The target was an IRF tryptophan pentad repeat domain-containing protein from Annelida, possibly a single domain of it: MLLRPWLELHLETGDVPGLEWVDRSRSMFRILWKHRSKGNWTSLHGAVFVEWAKNTGRYSDNMDSRPNYAHLKTRLRCAINKAPDIEEVESLTNMRAYEPFKVYKFLPKPG

The starting binder was this nanobody, numbered sequentially along its chain: QVQLQESGGGLVQAGGSLRLSCAASGNIVSTYSMGWYRQAPGKEREFVAAIYSGGITNYADSVKGRFTISRDNAKNTVYLQMNSLKPEDTAVYYCASQLGLYWGQGTQVTVSS

The two are predicted to dock like this:
Amino acid sequence: MLLRPWLELHLETGDVPGLEWVDRSRSMFRILWKHRSKGNWTSLHGAVFVEWAKNTGRYSDNMDSRPNYAHLKTRLRCAINKAPDIEEVESLTNMRAYEPFKVYKFLPKPG
Amino acid sequence: QVQLQESGGGLVQAGGSLRLSCAASGNIVSTYSMGWYRQAPGKEREFVAAIYSGGITNYADSVKGRFTISRDNAKNTVYLQMNSLKPEDTAVYYCASQLGLYWGQGTQVTVSS
């Protein structure tokens, strides 16, 4: 599934921890962005990165090794950065919050 | 504006139970993630539990098996059932929406030995 349809599906179903709408108009969403070295980090802080990796065929639950969460986070960041219809809302992003997060918005589709 | 109001805090003996409630303004409990955080004197605020909009729950390791987060969408209220309480659970407990975007005023829980 391509990135924007994948995001919209999971934002609608609310089934991925750390991925949710910010506003009632459903124009902006946020992703938890906590560094694994933080003392309050749990596997649910990495859930969005794992689920994206599963969608792209780059991860499976039967693997014997621990996920490389830093690598999976980078994959999603790069996918978002390449997406012309998704933009970070830096004024609402808060990497210094107790639960650090980035905020993004969907740009209107042409026509 | 989101308004969150905690209740149900108090003094309890170790091994006892309490249930905290968080009444929310608007229809946010069904729409957004809700959670509980706590802060003991001289310590940083820490994550306790969350319930996500799709119903998945998450707990800090220190409370797993003892605390249960739940919600009642019709009442726009989130609960924290705290069982087998320990003196180290003593803290001000804060309700939060959207993983700390909005905070309540807090309710004191004191667990005596």

All structures here were computed, and whether a substitution strengthened, weakened or preserved binding was likewise predicted, not measured.

The first design, I56N in the binder's CDR2, was set against the starting nanobody, and its predicted binding was inferior. Ile56 had packed against the target's Asp15, whereas the asparagine variant had no reliable pose. Losing that packing may have mattered in this setting, but there were no new contacts to inspect.

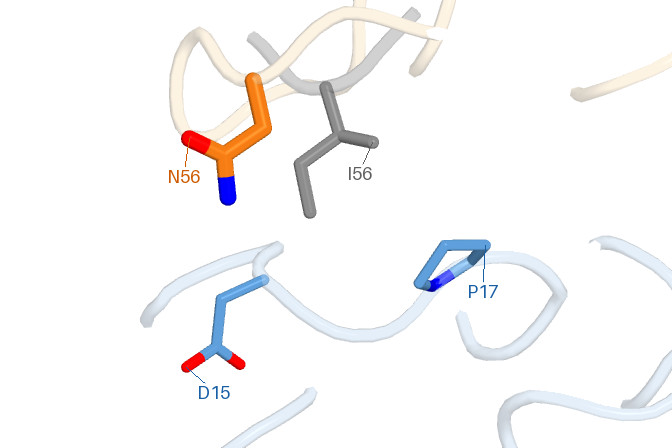
I56N near Asp15 and Pro17, with the old side chain in gray, the new one in orange and target residues in blue. Only one of the repeated predictions is pictured each time, with dashes for its possible hydrogen bonds; only those that persist from model to model count as bonds in the text.

Under Y32T, S33E, Y52K and N58S together, predicted affinity went down sharply. In CDR1, Tyr32 had rested on the target's Trp21 and Val22, and Ser33 had hydrogen-bonded to its Glu20. In CDR2, Tyr52 had lain against the target's Pro17, and Asn58 had grazed its Leu44. No convincing complex emerged, and the loss could not be assigned to any one substitution.

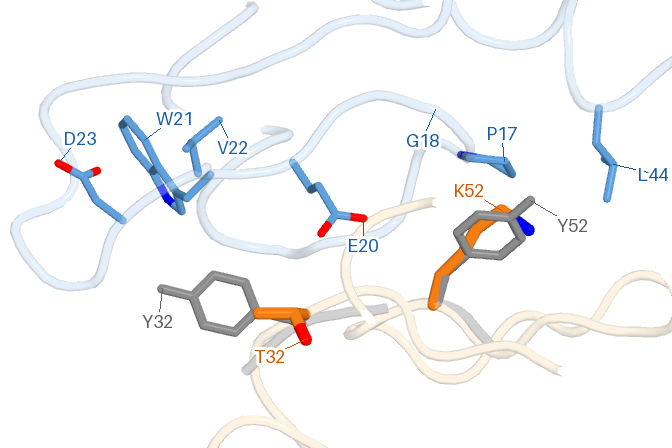
Y52K and Y32T overlaid on the earlier pose, with target residues including Pro17, Trp21 and Val22.

The computed verdict on S33N alone was much worse binding. Ser33 had engaged the target's Glu20 through both its backbone and its hydroxyl, and with asparagine there was no dependable pose. Asparagine can also donate hydrogen bonds, so its extra size or different geometry was the likelier problem.

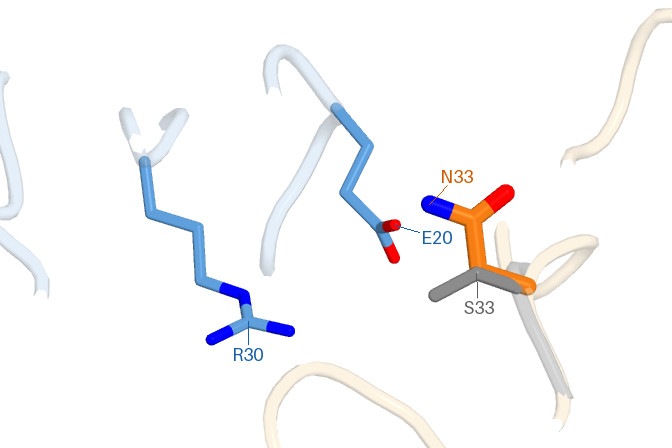
S33N overlaid on the earlier pose, beside the target's Glu20 and Arg30.

Swapping in T31D, S53R, G54A and L99H left the nanobody a stronger predicted binder. In CDR1, Thr31 had lacked a steady partner, while Asp31 formed a salt bridge with the target's Arg24. In CDR2, Ser53 had only brushed the target's Gly14; Arg53 packed on it and hydrogen-bonded to the backbone of Leu11 and Glu12, though it came near the like charge of Arg26. Ala54 kept glycine's backbone hydrogen bond with Gly14 and added packing on the target's Asp15.

In CDR3, His99 retained leucine's contact with the target's Leu32 and also reached Leu44. Elsewhere, the binder's Tyr32 and Leu101 gained packing on the target's Asp23 and Arg30, respectively. The credit could not be divided, and all four substitutions went forward as the working design.

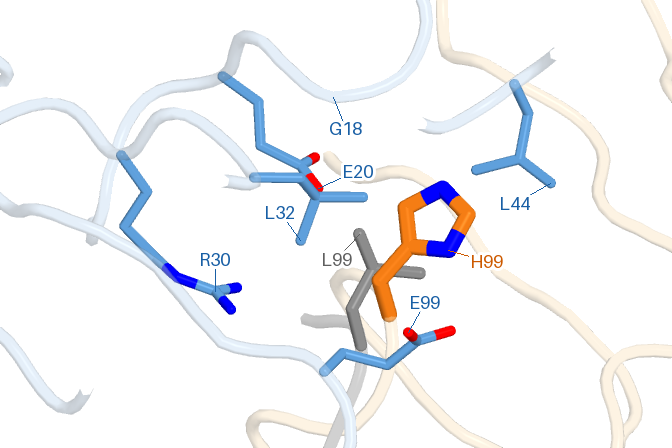
L99H among target residues including Leu32, Leu44 and Glu20.

With I56R, the modelled association deteriorated badly. An arginine might have paired with the target's Asp15, where Ile56 had packed, but it settled against Pro17 instead. The binder's Ala54 also lost its backbone hydrogen bond with the target's Gly14, suggesting that the long side chain had disturbed the seating of CDR2.

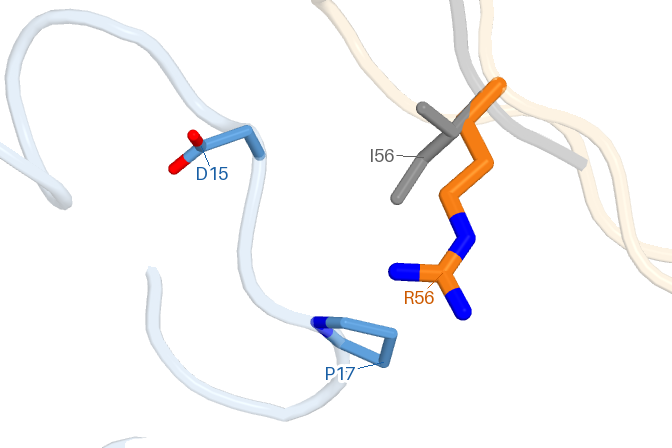
I56R with the target's Asp15 and Pro17.

A design combining N27D, S33T, Y52H and R53N was compared with the working design, and its predicted binding was far inferior. Asn27 had only skimmed the target's Arg24, but the other substitutions altered the residues that met Glu20, Pro17 and the stretch from Leu11 to Gly14. No trustworthy pose was found, and the cause could have been any or all of them.

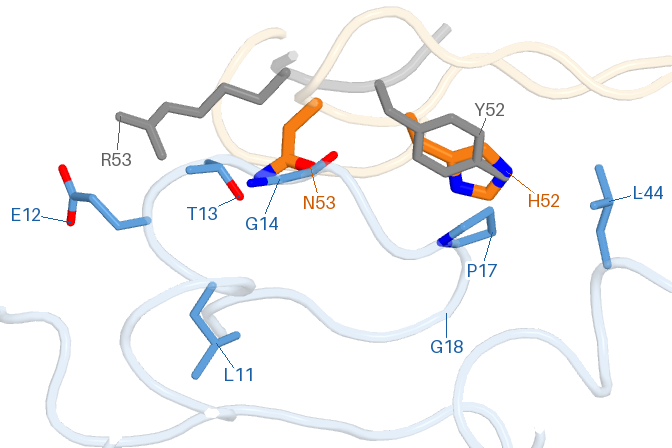
R53N and Y52H with target residues including Leu11, Glu12, Gly14 and Pro17.

Under H99N, computed affinity fell steeply. His99 had packed against the target's Leu32 and Leu44, and the variant could not be placed with confidence. Leucine and histidine had both made contact here, so asparagine was perhaps too small and polar to cover this greasy patch.

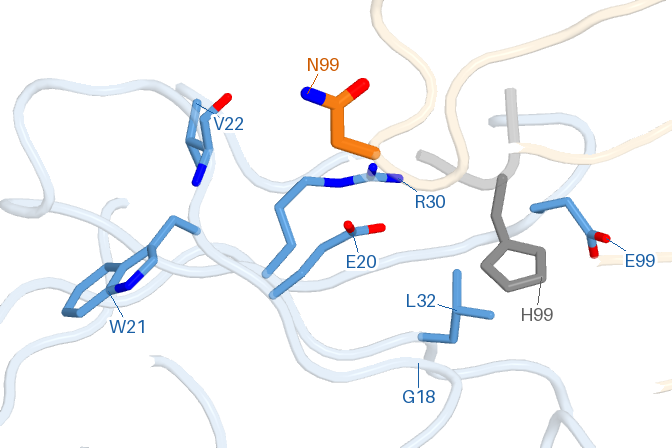
H99N overlaid on the earlier pose, with target residues including Leu32, Glu20 and Arg30.

For A54Y, the prediction was greatly worsened binding. Ala54 had sat close enough to the target for a backbone-to-backbone hydrogen bond with Gly14, while packing on Asp15. Tyrosine gave no reliable pose, probably because a spot that had accommodated glycine and alanine had no room for a ring.

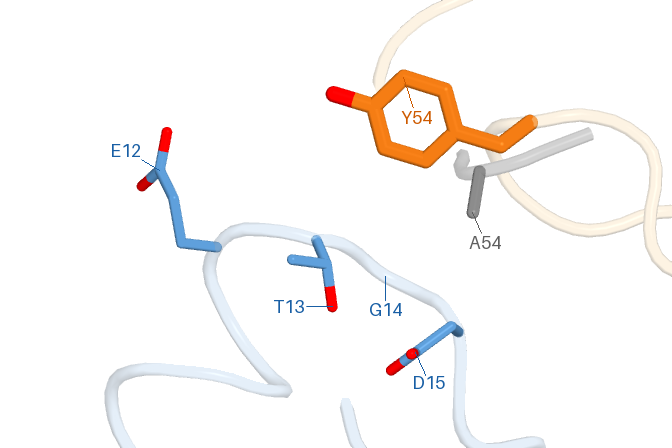
A54Y beside the target's Glu12, Thr13, Gly14 and Asp15.

Introducing L101R in CDR3 made the nanobody a much weaker predicted binder. Leu101 had packed on the target's Arg30, and arginine traded that contact for a hydrogen bond to the backbone of the target's Val22. The new bond apparently did not make up for losing nonpolar packing and bringing a positive charge near another.

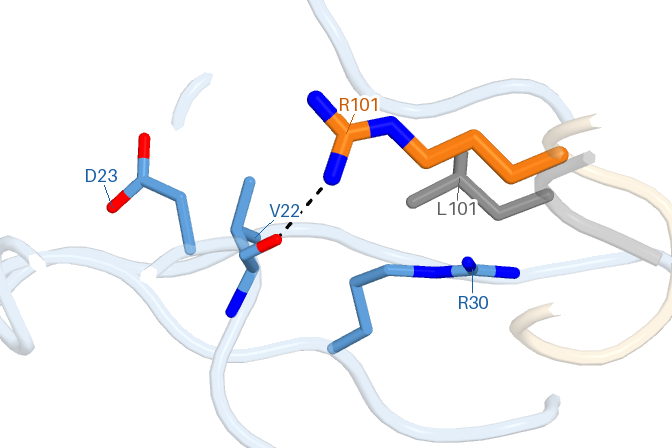
L101R with the target's Val22, Asp23 and Arg30.

With R53W, the association seemed far poorer in the model. Tryptophan kept arginine's hydrogen bonding to the backbone of the target's Leu11 and Glu12, and packed on Leu11, Gly14 and Glu20. However, the pose shifted. The binder's Tyr32 lost its packing on Asp23 and its hydrogen bond to the Arg24 backbone, and Ser33 lost its backbone bond to Glu20. The bulky ring seemed to have gained local contacts at the expense of CDR1.

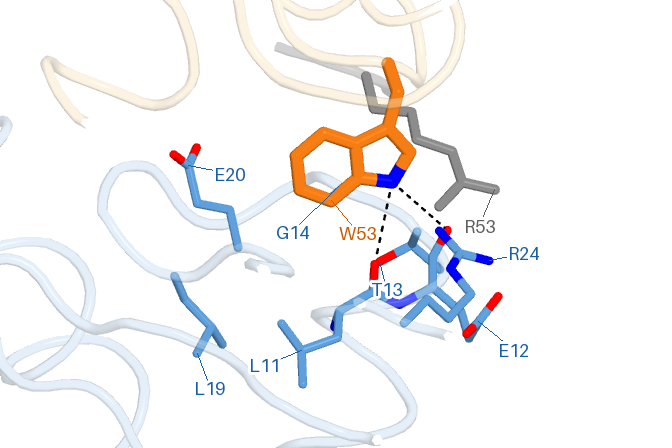
R53W with target residues including Leu11, Glu12, Gly14 and Glu20.

The S33E variant, this time without other substitutions, was far inferior to the working design in predicted binding. It replaced the serine that hydrogen-bonded to the target's Glu20 with a longer, negatively charged side chain, and no credible pose remained. Charge repulsion was plausible, though the earlier loss with neutral asparagine suggested that size mattered too.

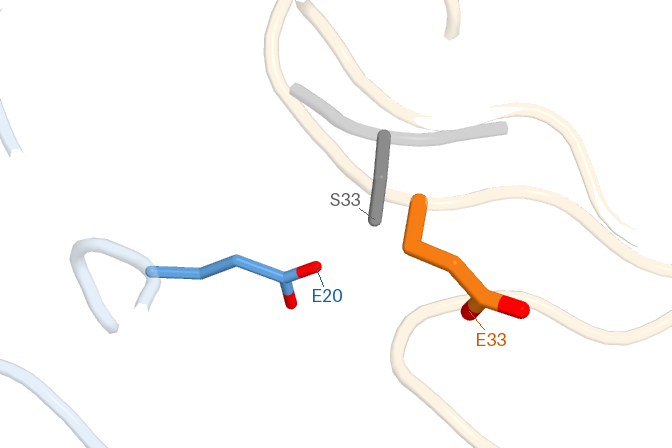
S33E next to the target's Glu20.

Under Y52F, predicted affinity dropped a long way. Tyr52 had packed on the target's Pro17, something phenylalanine should also be able to do, yet the variant had no dependable pose. Only the hydroxyl had been removed, and the known contacts did not explain why it mattered so much.

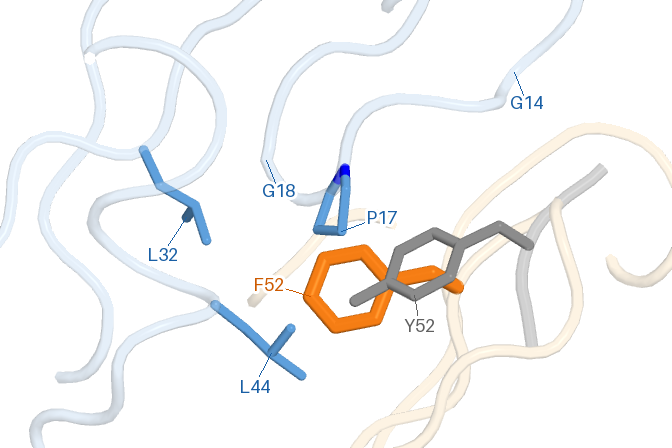
Y52F with target residues including Pro17, Gly18 and Leu44.

The computed verdict on Y52D was also much worse binding, with no convincing complex. Aspartate removed the ring that had lain on the target's Pro17 and brought a negative charge toward a loop already carrying Asp15. Either could have hurt, although the phenylalanine result indicated that a neutral ring alone was not enough.

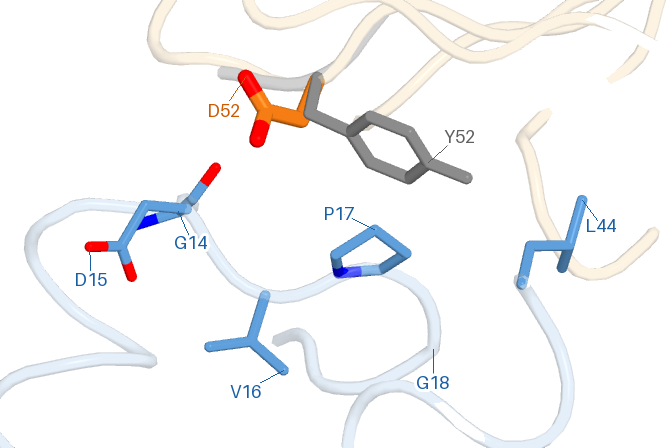
Y52D overlaid on the earlier pose, near target residues including Asp15 and Pro17.

Swapping in R53T left an about equally good binder by prediction. Threonine only brushed the target's Thr13 and Gly14, giving up arginine's hydrogen bonds to the target backbone but also removing the positive charge near Arg26. Those effects may have cancelled, or arginine may have contributed less than its contacts implied. The working design kept Arg53.

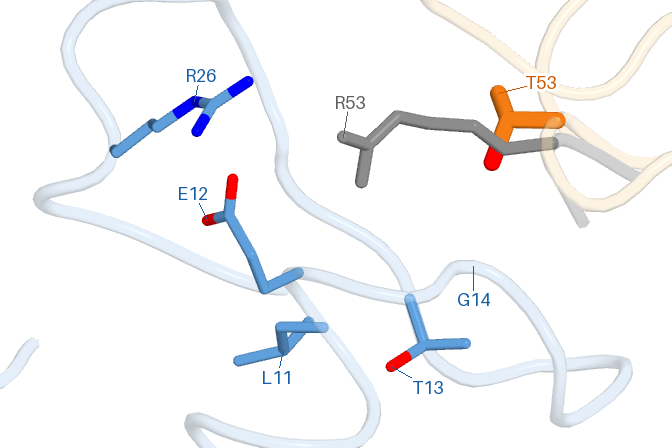
R53T with target residues including Thr13, Gly14 and Arg26.

With I28Y in CDR1, the modelled association improved. Ile28 had made no steady contact with the target, and Tyr28 made only a glancing one with Arg24. Aromatic rings can pair well with arginine, but so light a touch did not clearly explain the gain. Tyr28 joined the working design.

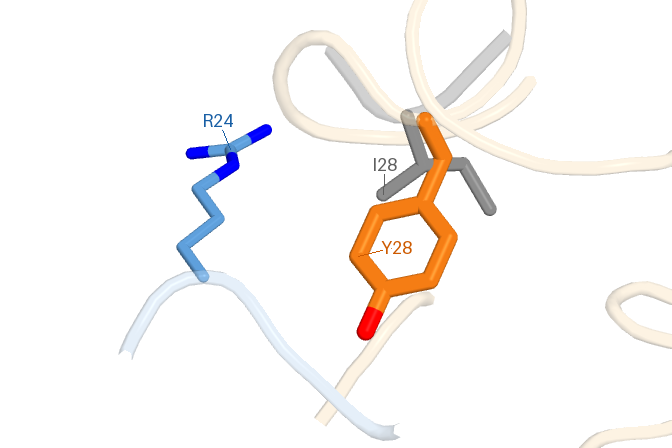
I28Y beside the target's Arg24.

I56N was then set against this updated working design, and its predicted binding was superior. Like isoleucine, Asn56 packed on the target's Asp15, and it added a hydrogen bond to that residue's backbone. The binder's Asn27 also gained a backbone hydrogen bond to the target's Arg24. The same substitution had been unfavorable in the starting nanobody, so its value evidently depended on the intervening changes, perhaps those nearby in CDR2. It was carried forward.

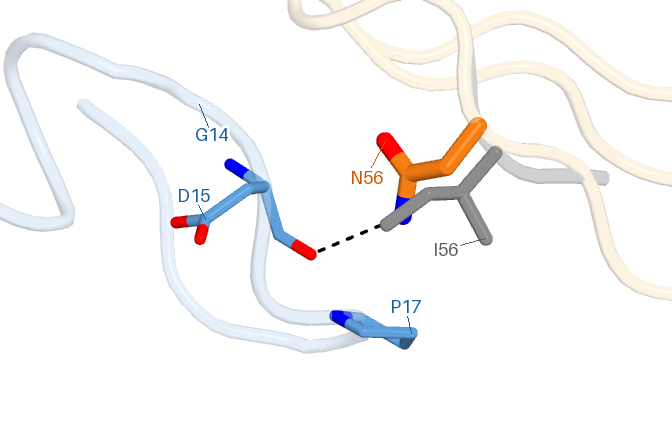
I56N with the target's Gly14, Asp15 and Pro17.

Under L101F, computed affinity held about steady. The binder's Leu101 had been packing on the target's Arg30 and Phe101, and the new ring kept both contacts while reaching the target's Val22. Either nonpolar side chain seemed adequate, and the working design kept leucine.

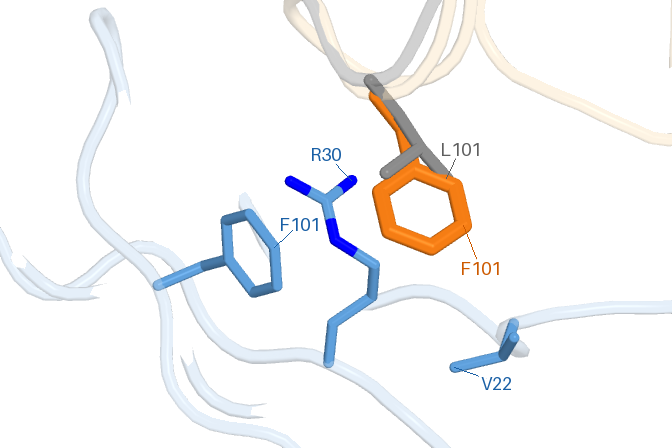
The binder's L101F with the target's Val22, Arg30 and Phe101.

The best design overall carried I28Y, T31D, S53R, G54A, I56N and L99H. It had a confidently modelled interface and was predicted to bind far better than the starting nanobody: QVQLQESGGGLVQAGGSLRLSCAASGNYVSDYSMGWYRQAPGKEREFVAAIYRAGNTNYADSVKGRFTISRDNAKNTVYLQMNSLKPEDTAVYYCASQHGLYWGQGTQVTVSS

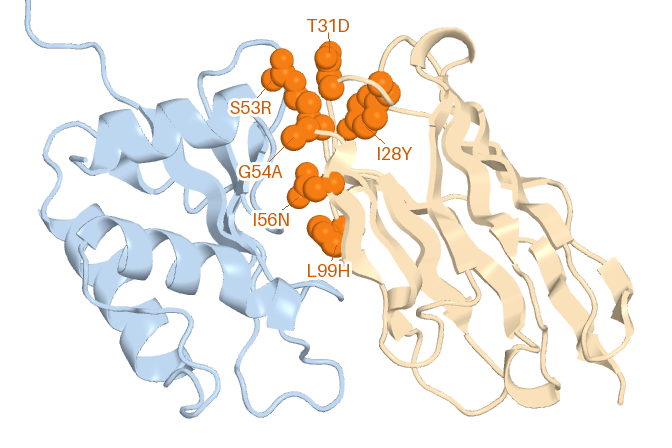
The final complex, with the target in pale blue, the binder in pale orange and side chains that differ from the start as orange spheres.

Taken together, the predictions favored keeping the binder's Ser33 against the target's Glu20 and its Tyr52 against Pro17, since every replacement tested at either position came with a large loss. Around the target's Gly14 and Asp15, they favored a small residue at binder position 54 and, once the other substitutions were present, asparagine at 56. Position 53 accepted threonine as well as arginine, which in the final model also formed a salt bridge with the target's Glu12.

In CDR3, the predictions favored enough bulk at position 99 to cover the target's Leu32 and Leu44, as histidine had, and leucine or phenylalanine at 101 against Arg30. CDR1 met the target's Arg24 with Asn27, Asp31, Tyr32 and, lightly, Tyr28, though only Tyr28 was tested alone. The binder's Gln98 hydrogen-bonded to the target's Trp21, Val22 and Arg30. Framework residues Tyr37, Arg45, Glu46 and Trp103 gathered around the target's Tyr98, and Phe47 packed on its Leu44, but neither these nor Gln98 were varied.

The choices the predictions disfavored were large rings at binder positions 53 and 54, arginine at 56 or 101, asparagine at 99, and larger or acidic side chains at 33. Above all, they favored substitutions that added contacts while leaving the existing backbone hydrogen bonds to the target's Gly14 and Glu20 in place.